Q: The target is a cytochrome c from Myxococcia, possibly just one domain: MWIAALAAALVPLVARAEVDKKSERTWKAKCASCHGVDGKGKTDQAQKMKIADYTDAAWQKAHSDADIKKAISEGVKREKDGVKQEMDAFKDSLSAEQIDQLVAYIRSLK
The starting minibinder is: NPKSEKRKKLNRKIQRNIRILENLKKGKPLPKGTPKGMTPEYVKLVLEALLDEAKVMKKNGILPEEQYKESKKLIKKYL

Here is the predicted structure of the unmutated complex.
């Protein structure tokens, strides 16, 4: 029982480290040009689009995992305060697993 | 043809990042619109993500197997 418990704990820890590394790669390669590497939305494009600061606790509280997943998968096209906010859909360029990992990555931004 | 446009866009991104990587290694000026602070390591990270994208597109029936193999071969030369 204890050997199985230790193996179960080690397996999730190793799998999580690999997921964090892969999701960080995806973030840097596909998201950071607009959202910033740190997720603070301080890039020129983010400021023109009024993209939110994802490290903001109020933003994190206001948006469910399902909201974030839908935005990544289906994209965003809306107008807020006279500004068009557009993000292309990622469902054809990212797997469902990668999108779930990005949601978790976004949750890690503080 | 929507699938054809997606294939062309993928190829453009691959070729652009290869050009950036080559110019970084040679100390040449980077293409216009290149993000500031690009390093060879960052470009290789982008190329790896483009290979991941090609694999997803193949699985989804957007990218033919032969074109996936060519993209993989090309990217791997620079990793």
């Amino acid at each position: 029982m204890w050997i199985a418990a230790l193996a179960a704990a080690l397996v999730p820890l190793v799998a999580r480290a690999e997921v964090d590394k892969k999701s960080e790669r995806t973030w840097k390669a596909k998201c950071a040009s607009c959202h910033g590497v740190d997720g603070k939305g301080k890039t020129d494009q983010a400021q023109k689009m009024k993209i939110a600061d994802y490290t903001d606790a109020a933003w994190q509280k206001a948006h469910s995992d399902a909201d974030i997943k839908k935005a990544i998968s289906e994209g965003v096209k809306r107008e807020k305060d006279g500004v068009k906010q557009e993000m292309d859909a990622f469902k054809d360029s990212l797997s469902a697993e990668q999108i779930d990992q990005l949601v978790a990555y976004i949750r890690s931004l503080k | 043809n929507p699938k054809s446009e997606k294939r062309k866009k993928l190829n453009r991104k691959i070729q652009r990042n290869i050009r950036i990587l080559e110019n970084l290694k040679k100390g040449k000026p980077l293409p216009k619109g290149t993000p500031k602070g690009m390093t060879p390591e960052y470009v290789k990270l982008v190329l790896e993500a483009l290979l991941d994208e090609a694999k997803v597109m193949k699985k989804n029936g957007i990218l033919p197997e032969e074109q996936y193999k060519e993209s993989k071969k090309l990217i791997k030369k620079y990793l």
Where do they meet?

A: The binder's second helix lies across a positively charged helical patch of the target, around R25, K28, A29 and K30, and reaches a target loop at D92 to S95. From the first helix, binder K6 and K9 form salt bridges with target D92 and D88. All structures and binding outcomes here are computed, not measured. Each mutant carries swaps in the binder and is compared with the parent, the best design so far.

Q: What happens with A49Y, D52L and V56Y, all in the second helix?

A: A49 grazes target R25, A29 and K30, D52 pairs with R25, and V56 rests on S93, L94 and S95. The mutant is expected to be a much weaker binder. It has no reliable docking position, perhaps because the tyrosines crowd the interface while leucine gives up a salt bridge.

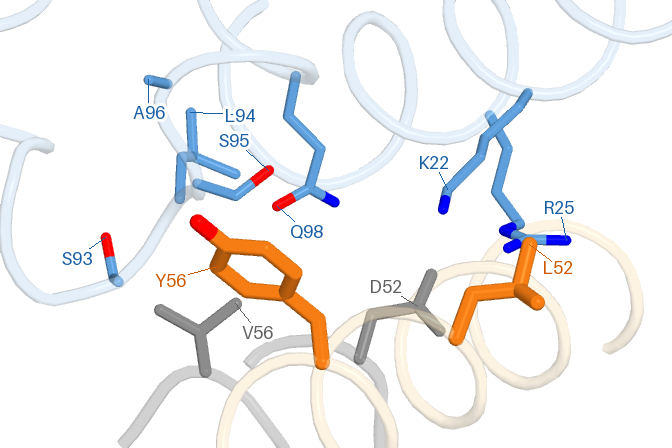
V56Y and D52L overlaid on the parent's pose near target R25 and S93 to S95, with old side chains gray, new ones orange and target residues blue. Dashes in these pictures mark polar contacts in a single prediction; some don't hold up in repeat predictions, and the text doesn't count them.

Q: And L45E with V56I?

A: L45, also in the second helix, lies against target R25, K28 and A29, and V56 against the loop. A weaker binder is expected. The placement is again uncertain, so contacts cannot show which swap is responsible.

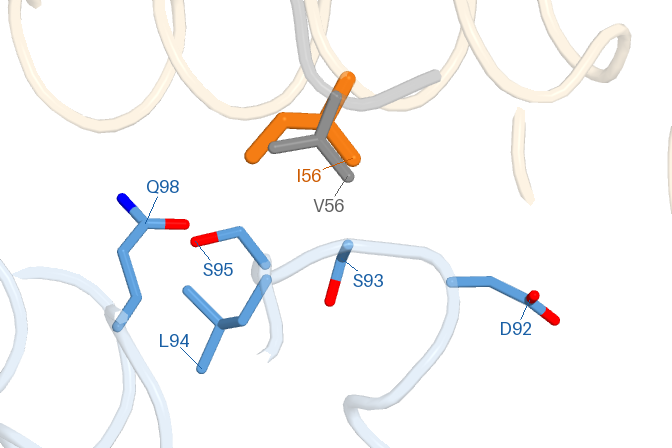
V56I beside target D92 to S95.

Q: What about L45D with A49D?

A: These replace the leucine on target R25, K28 and A29 and the alanine grazing that same patch. This mutant is expected to be a much stronger binder and becomes the parent. D45 touches R25 and forms a salt bridge with K28. D49 rests on A29, hydrogen-bonds to T26 and pairs with K30, while binder K13 no longer sits near K30's like charge. Short acidic side chains probably suit this basic surface, though the swaps share the credit.

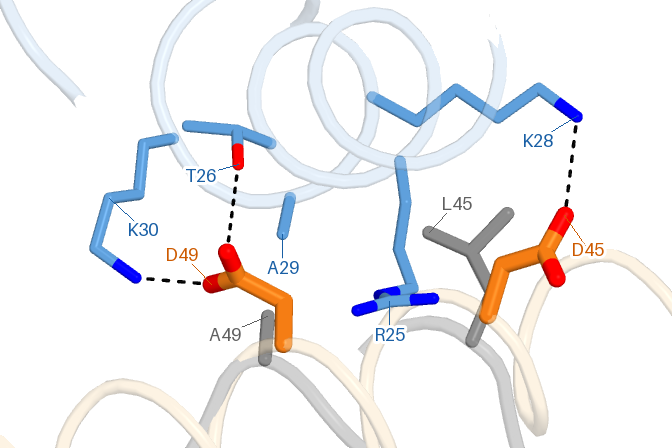
L45D and A49D among target R25, T26, K28, A29 and K30.

Q: How do Y42F and V56I fare?

A: Y42, early in the second helix, leans on target K28 and hydrogen-bonds to its backbone, while V56 covers S93 to S95. The pair is expected to give a weaker binder. F42 keeps the packing but lacks the hydroxyl for that bond, and I56 misses S95. Either loss could matter.

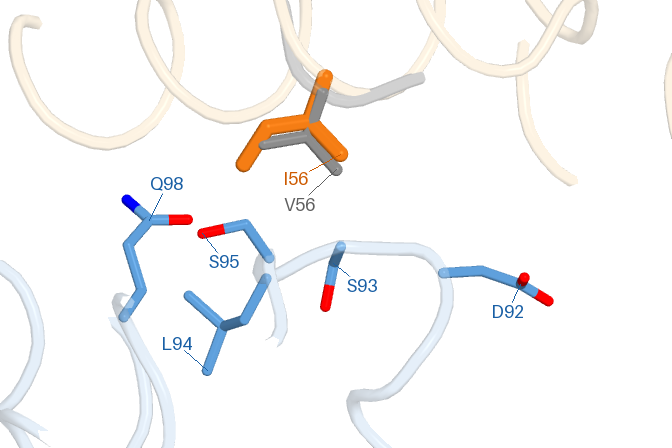
V56I next to target S93, L94 and S95.

Q: What of K6R, V56K and N60W?

A: K6 pairs with target D92, V56 sits on the loop, and N60 brushes K91 and D92. The expectation is a much weaker binder. No dependable pose emerges; these larger side chains may not fit along the loop.

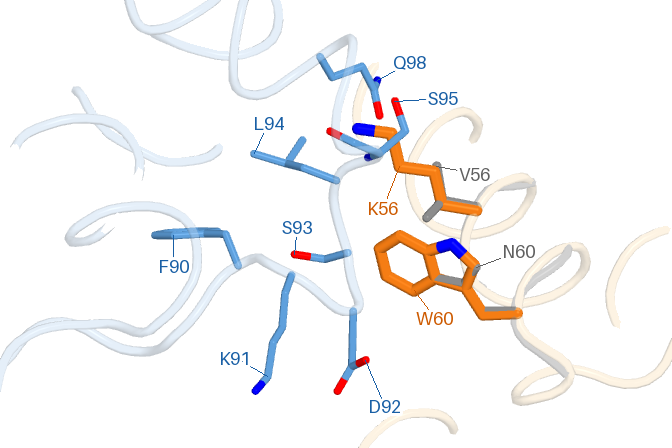
V56K and N60W overlaid on the parent's pose by target K91 to S95.

Q: And K9E with V56L?

A: K9 bridges to target D88, and V56 contacts S93 to S95. The mutant is expected to bind about as well as the parent, which stays. L56 retains those loop contacts, but E9 makes no lasting contact and binder I62 leaves target D92. The K9 bridge seems dispensable, unless leucine offsets its loss.

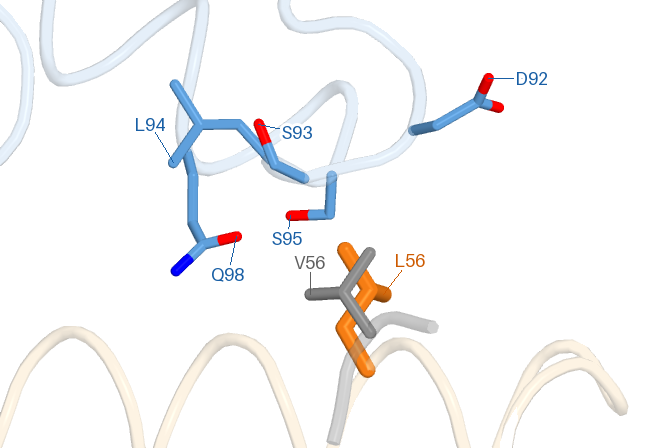
V56L against target S93, L94 and S95.

Q: What comes of Y42F with V46A?

A: Y42 holds target K28, and V46, a helical turn along, covers A29. This is expected to be a weaker binder. Neither new residue keeps a stable contact, and binder D45 loses its bridge to K28 and D49 its bond to T26. Tyrosine and valine may help seat the aspartates.

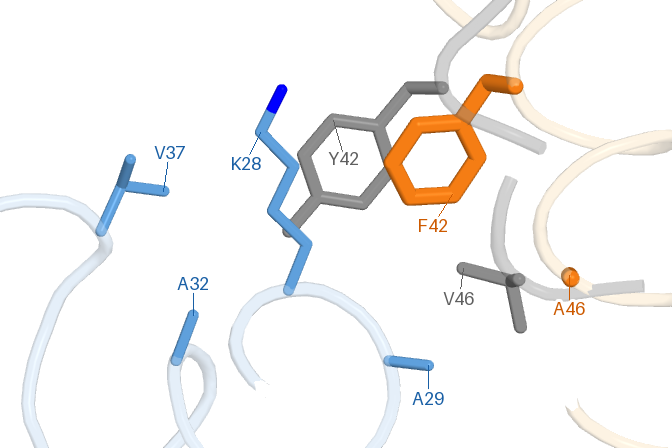
Y42F and V46A near target K28 and A29.

Q: How about P35M and E66K?

A: Neither P35, in a binder loop, nor E66, in the third helix, consistently touches the target. A stronger binder is expected, and both swaps carry forward. M35 reaches target S33, whereas K66 stays out of contact. The flexible methionine plausibly widens the interface, but its effect is not isolated.

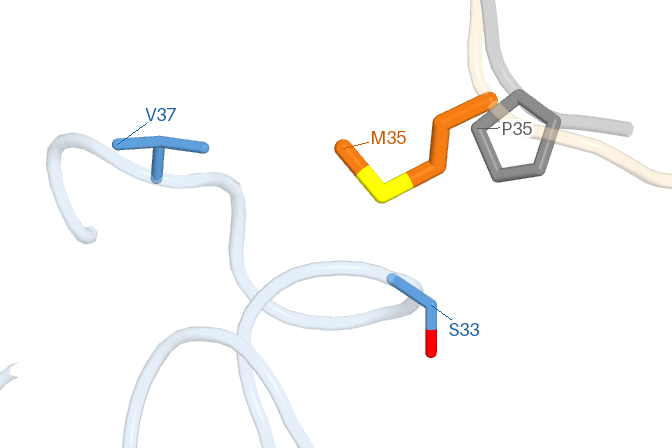
P35M near target S33 and V37.

Q: What about Y42N, D45A and D49N?

A: Y42 and D45 engage target K28, D45 also touches R25, and D49 meets T26, A29 and K30. The result is expected to be a much weaker binder. Its pose is unresolved, probably because the aromatic ring and the charges facing the target's lysines disappear together.

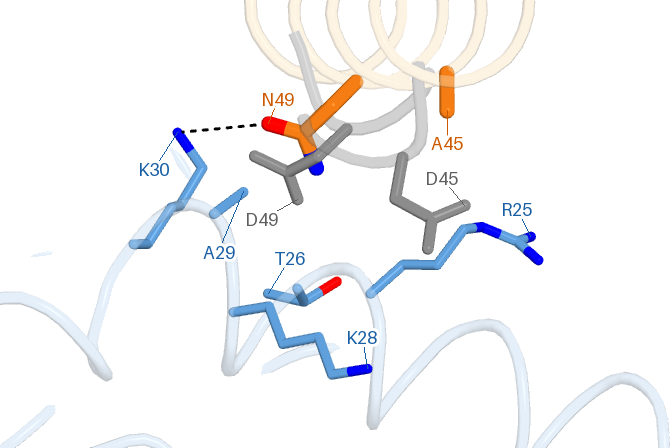
D49N and D45A by target R25, T26, K28, A29 and K30.

Q: And K6D, M35W and E48Q?

A: K6 pairs with target D92, M35 touches S33, and E48, midway along the second helix, pairs with R25. Together the swaps are expected to make a weaker binder. D6 puts negative charge beside D92, W35 contacts V37 in place of S33, and Q48 touches R25 without a salt bridge. Repulsion at D92 is a plausible contributor.

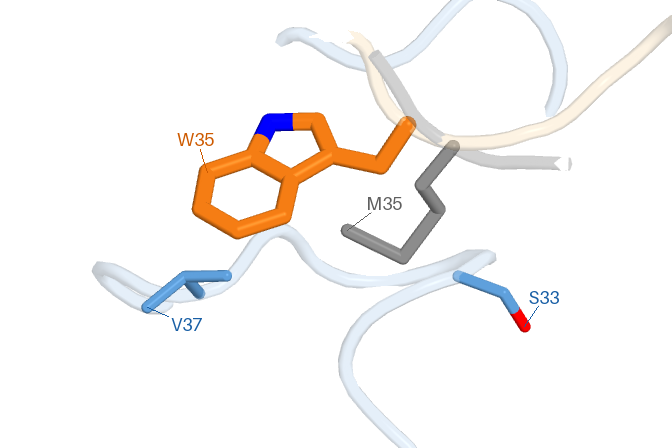
M35W near target S33 and V37.

Q: What does V46I with E48Q do?

A: V46 lies on target A29, and E48 bridges to R25. Expected binding is essentially unchanged, so the parent stays. I46 and Q48 still pack on those partners, while binder D49 loses its bond to T26 and settles against K30. The charge at 48 looks optional, perhaps because binder D52 also pairs with R25.

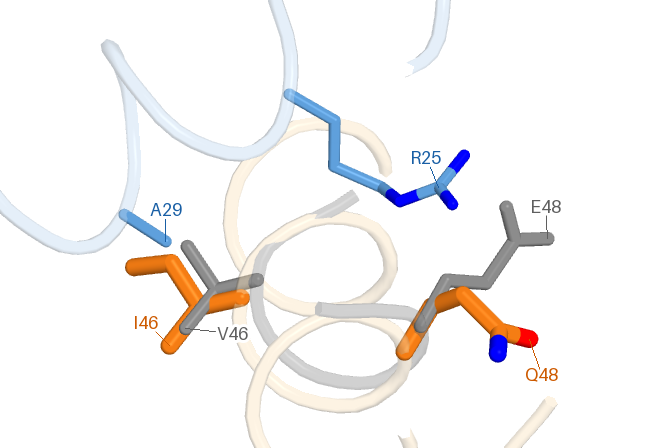
E48Q and V46I beside target R25 and A29.

Q: What happens with K9I, D45R and E48D?

A: The old residues form salt bridges with target D88, K28 and R25, respectively. This one is expected to be a much weaker binder. The pose shifts: R45 touches R25, while I9 and D48 lose contact. Binder Y42 moves from target K28 to R25, V46 leaves A29, D49 pairs with K22, and K13 approaches the like-charged K30. An arginine facing a positive patch probably helps displace the helix.

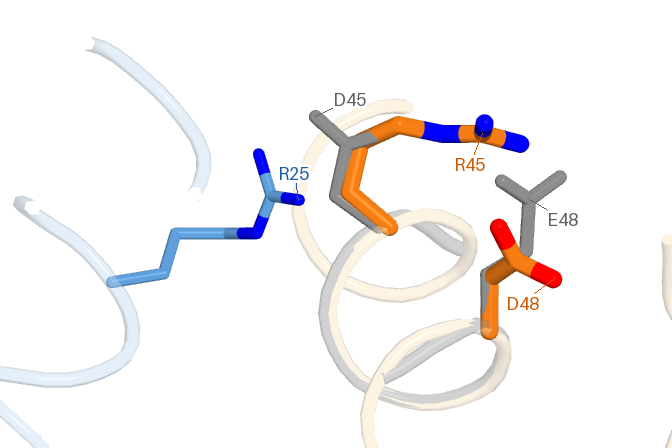
D45R and E48D near target R25, with the parent overlaid on the mutant's pose.

Q: And E48Q with V56S?

A: E48 pairs with target R25, and V56 lies over S93 to S95. The mutant is expected to be a weaker binder. Q48 still touches R25, but S56 loses the loop and binder I62 comes off D92. Since E48Q was tolerated alongside V46I, the small, polar serine is the likelier cause.

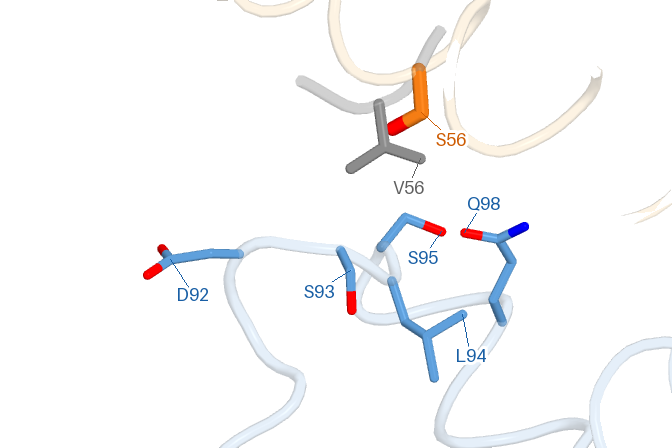
V56S near target S93, L94 and S95.

Q: What of M38Q, D45E and V56I?

A: M38, in a binder loop, has no regular target partner; D45 meets target R25 and K28, and V56 meets S93 to S95. Here a weaker binder is expected. Q38 stays out of contact and E45 keeps the K28 bridge, but I56 misses S95 and binder D49 loses its bond to T26. Every mutant with V56I has fallen behind, suggesting a poor fit, although it never appears alone.

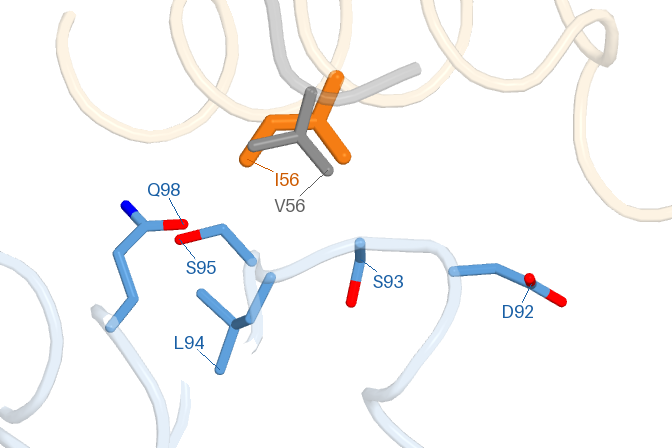
V56I alongside target D92 to S95.

Q: How do Y42F, E48Q and D49E turn out?

A: Y42 bonds to the backbone of target K28, E48 pairs with R25, and D49 bonds to T26 and pairs with K30. A much weaker binder is expected. F42 and Q48 keep only their packing. E49 still meets T26 and A29 but bridges to R25 instead of K30. Binder K13 is again near target K30, and D45 loses its K28 bridge. The longer glutamate may upset the charge pairing, compounding the missing hydroxyl.

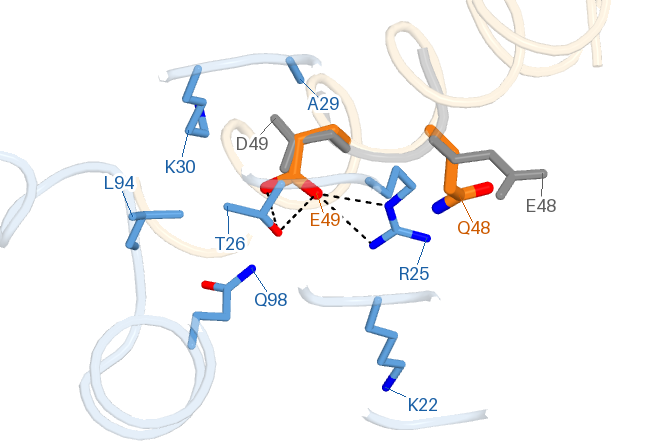
D49E and E48Q among target R25, T26, A29 and K30.

Q: What about D45V, E53D and I62A?

A: D45 pairs with target K28, E53 pairs with K30 and touches S93, and I62, just past the second helix, rests on D92. The combination is expected to be a much weaker binder. V45 packs on R25 and K28 without a charge, D53 keeps K30 but misses S93, and A62 loses contact. Binder K6 and K9 also lose their bridges, though binder K36 gains one with target D44. The shorter side chains at 53 and 62 probably loosen the hold on the loop.

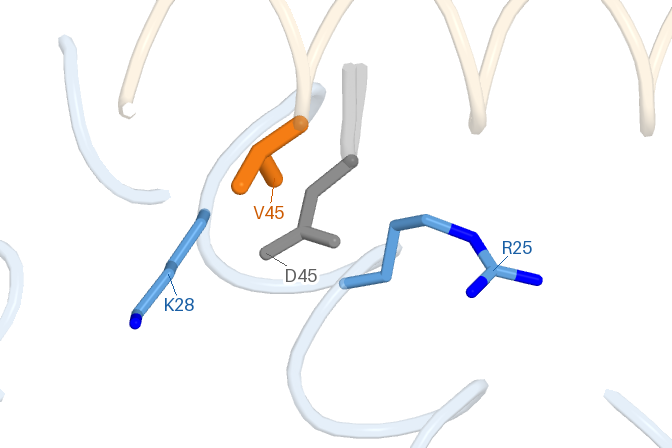
D45V beside target R25 and K28.

Q: And N1S, M57L and K58F?

A: N1, at the binder's tip, and K58, late in the second helix, make no consistent target contact; M57 skims target D92. The mutant is expected to be a stronger binder and becomes the parent. S1 and F58 remain out of contact, L57 skims D92 and S93, and binder N60 gains a hydrogen bond to the backbone of D92. The helix end may sit better, but the contacts do not reveal which swap helps.

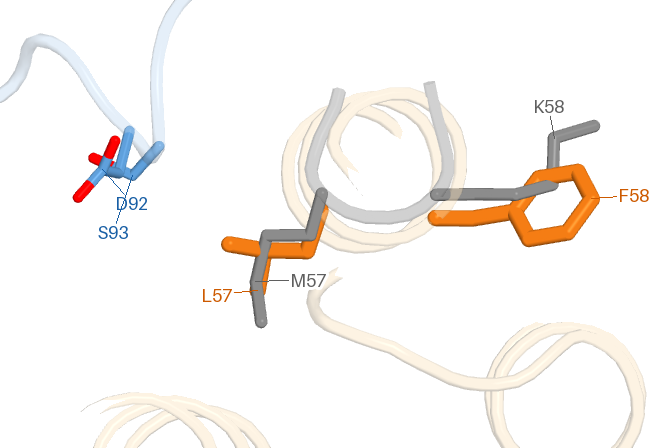
M57L and K58F near target D92 and S93.

Q: What comes of E5K, V43A and E48L?

A: E5, in the first helix, and V43, in the second, have no stable target contacts. In this parent, E48 touches target R25 without a salt bridge. The mutant is expected to be a comparable binder, and the parent is kept. K5 and A43 stay clear, L48 packs on R25, and binder M35 loses target S33. Position 48 again seems not to need a charge.

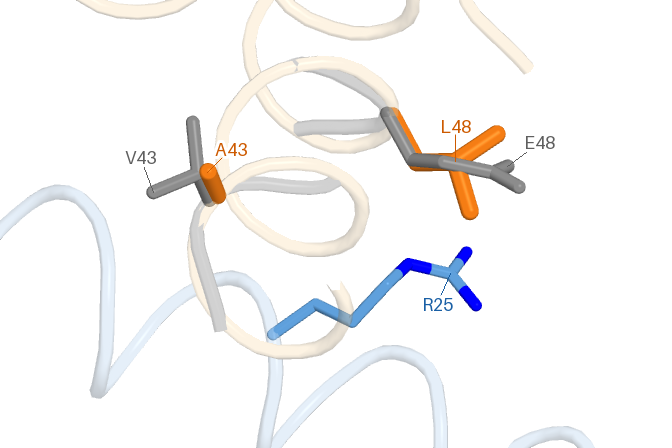
E48L and V43A, with target R25.

Q: Which design is best overall?

A: The one carrying N1S, P35M, L45D, A49D, M57L, K58F and E66K, which is expected to be a much stronger binder than the start and has a confidently modelled interface. Its sequence is: SPKSEKRKKLNRKIQRNIRILENLKKGKPLPKGTMKGMTPEYVKDVLEDLLDEAKVLFKNGILPEKQYKESKKLIKKYL

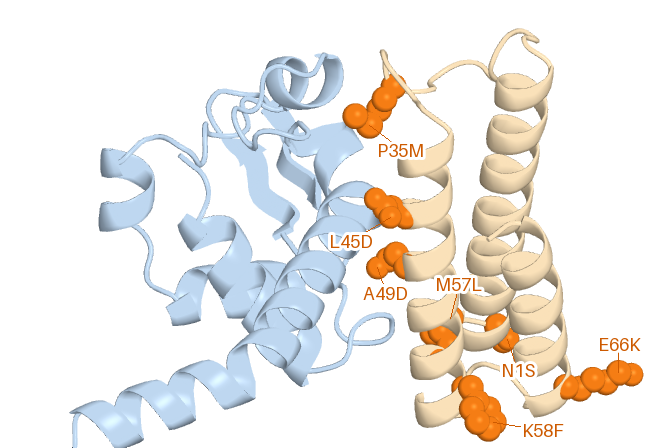
The final complex, with the target pale blue, the binder pale orange and side chains that differ from the start as orange spheres.

Q: What does this target want from a binder?

A: The predictions favor an acidic helix face against its basic patch: aspartates at binder positions 45 and 49 for target K28, T26 and K30, supported by D52 at target R25 and E53 at K30. They also favor tyrosine at 42 for the backbone of K28, and valine or isoleucine at 46 over A29.

Along the target's loop, they favor valine or leucine at binder position 56, with K6, N60 and I62 around target D92. Methionine at 35 may add a useful edge contact, while positions 9 and 48 appear more forgiving.

They argue against positive charge at 45, negative charge at 6, removing the hydroxyl at 42, lengthening the side chain at 49, and serine, isoleucine, lysine or tyrosine at 56. Because the swaps come in groups, each of these preferences remains an inference.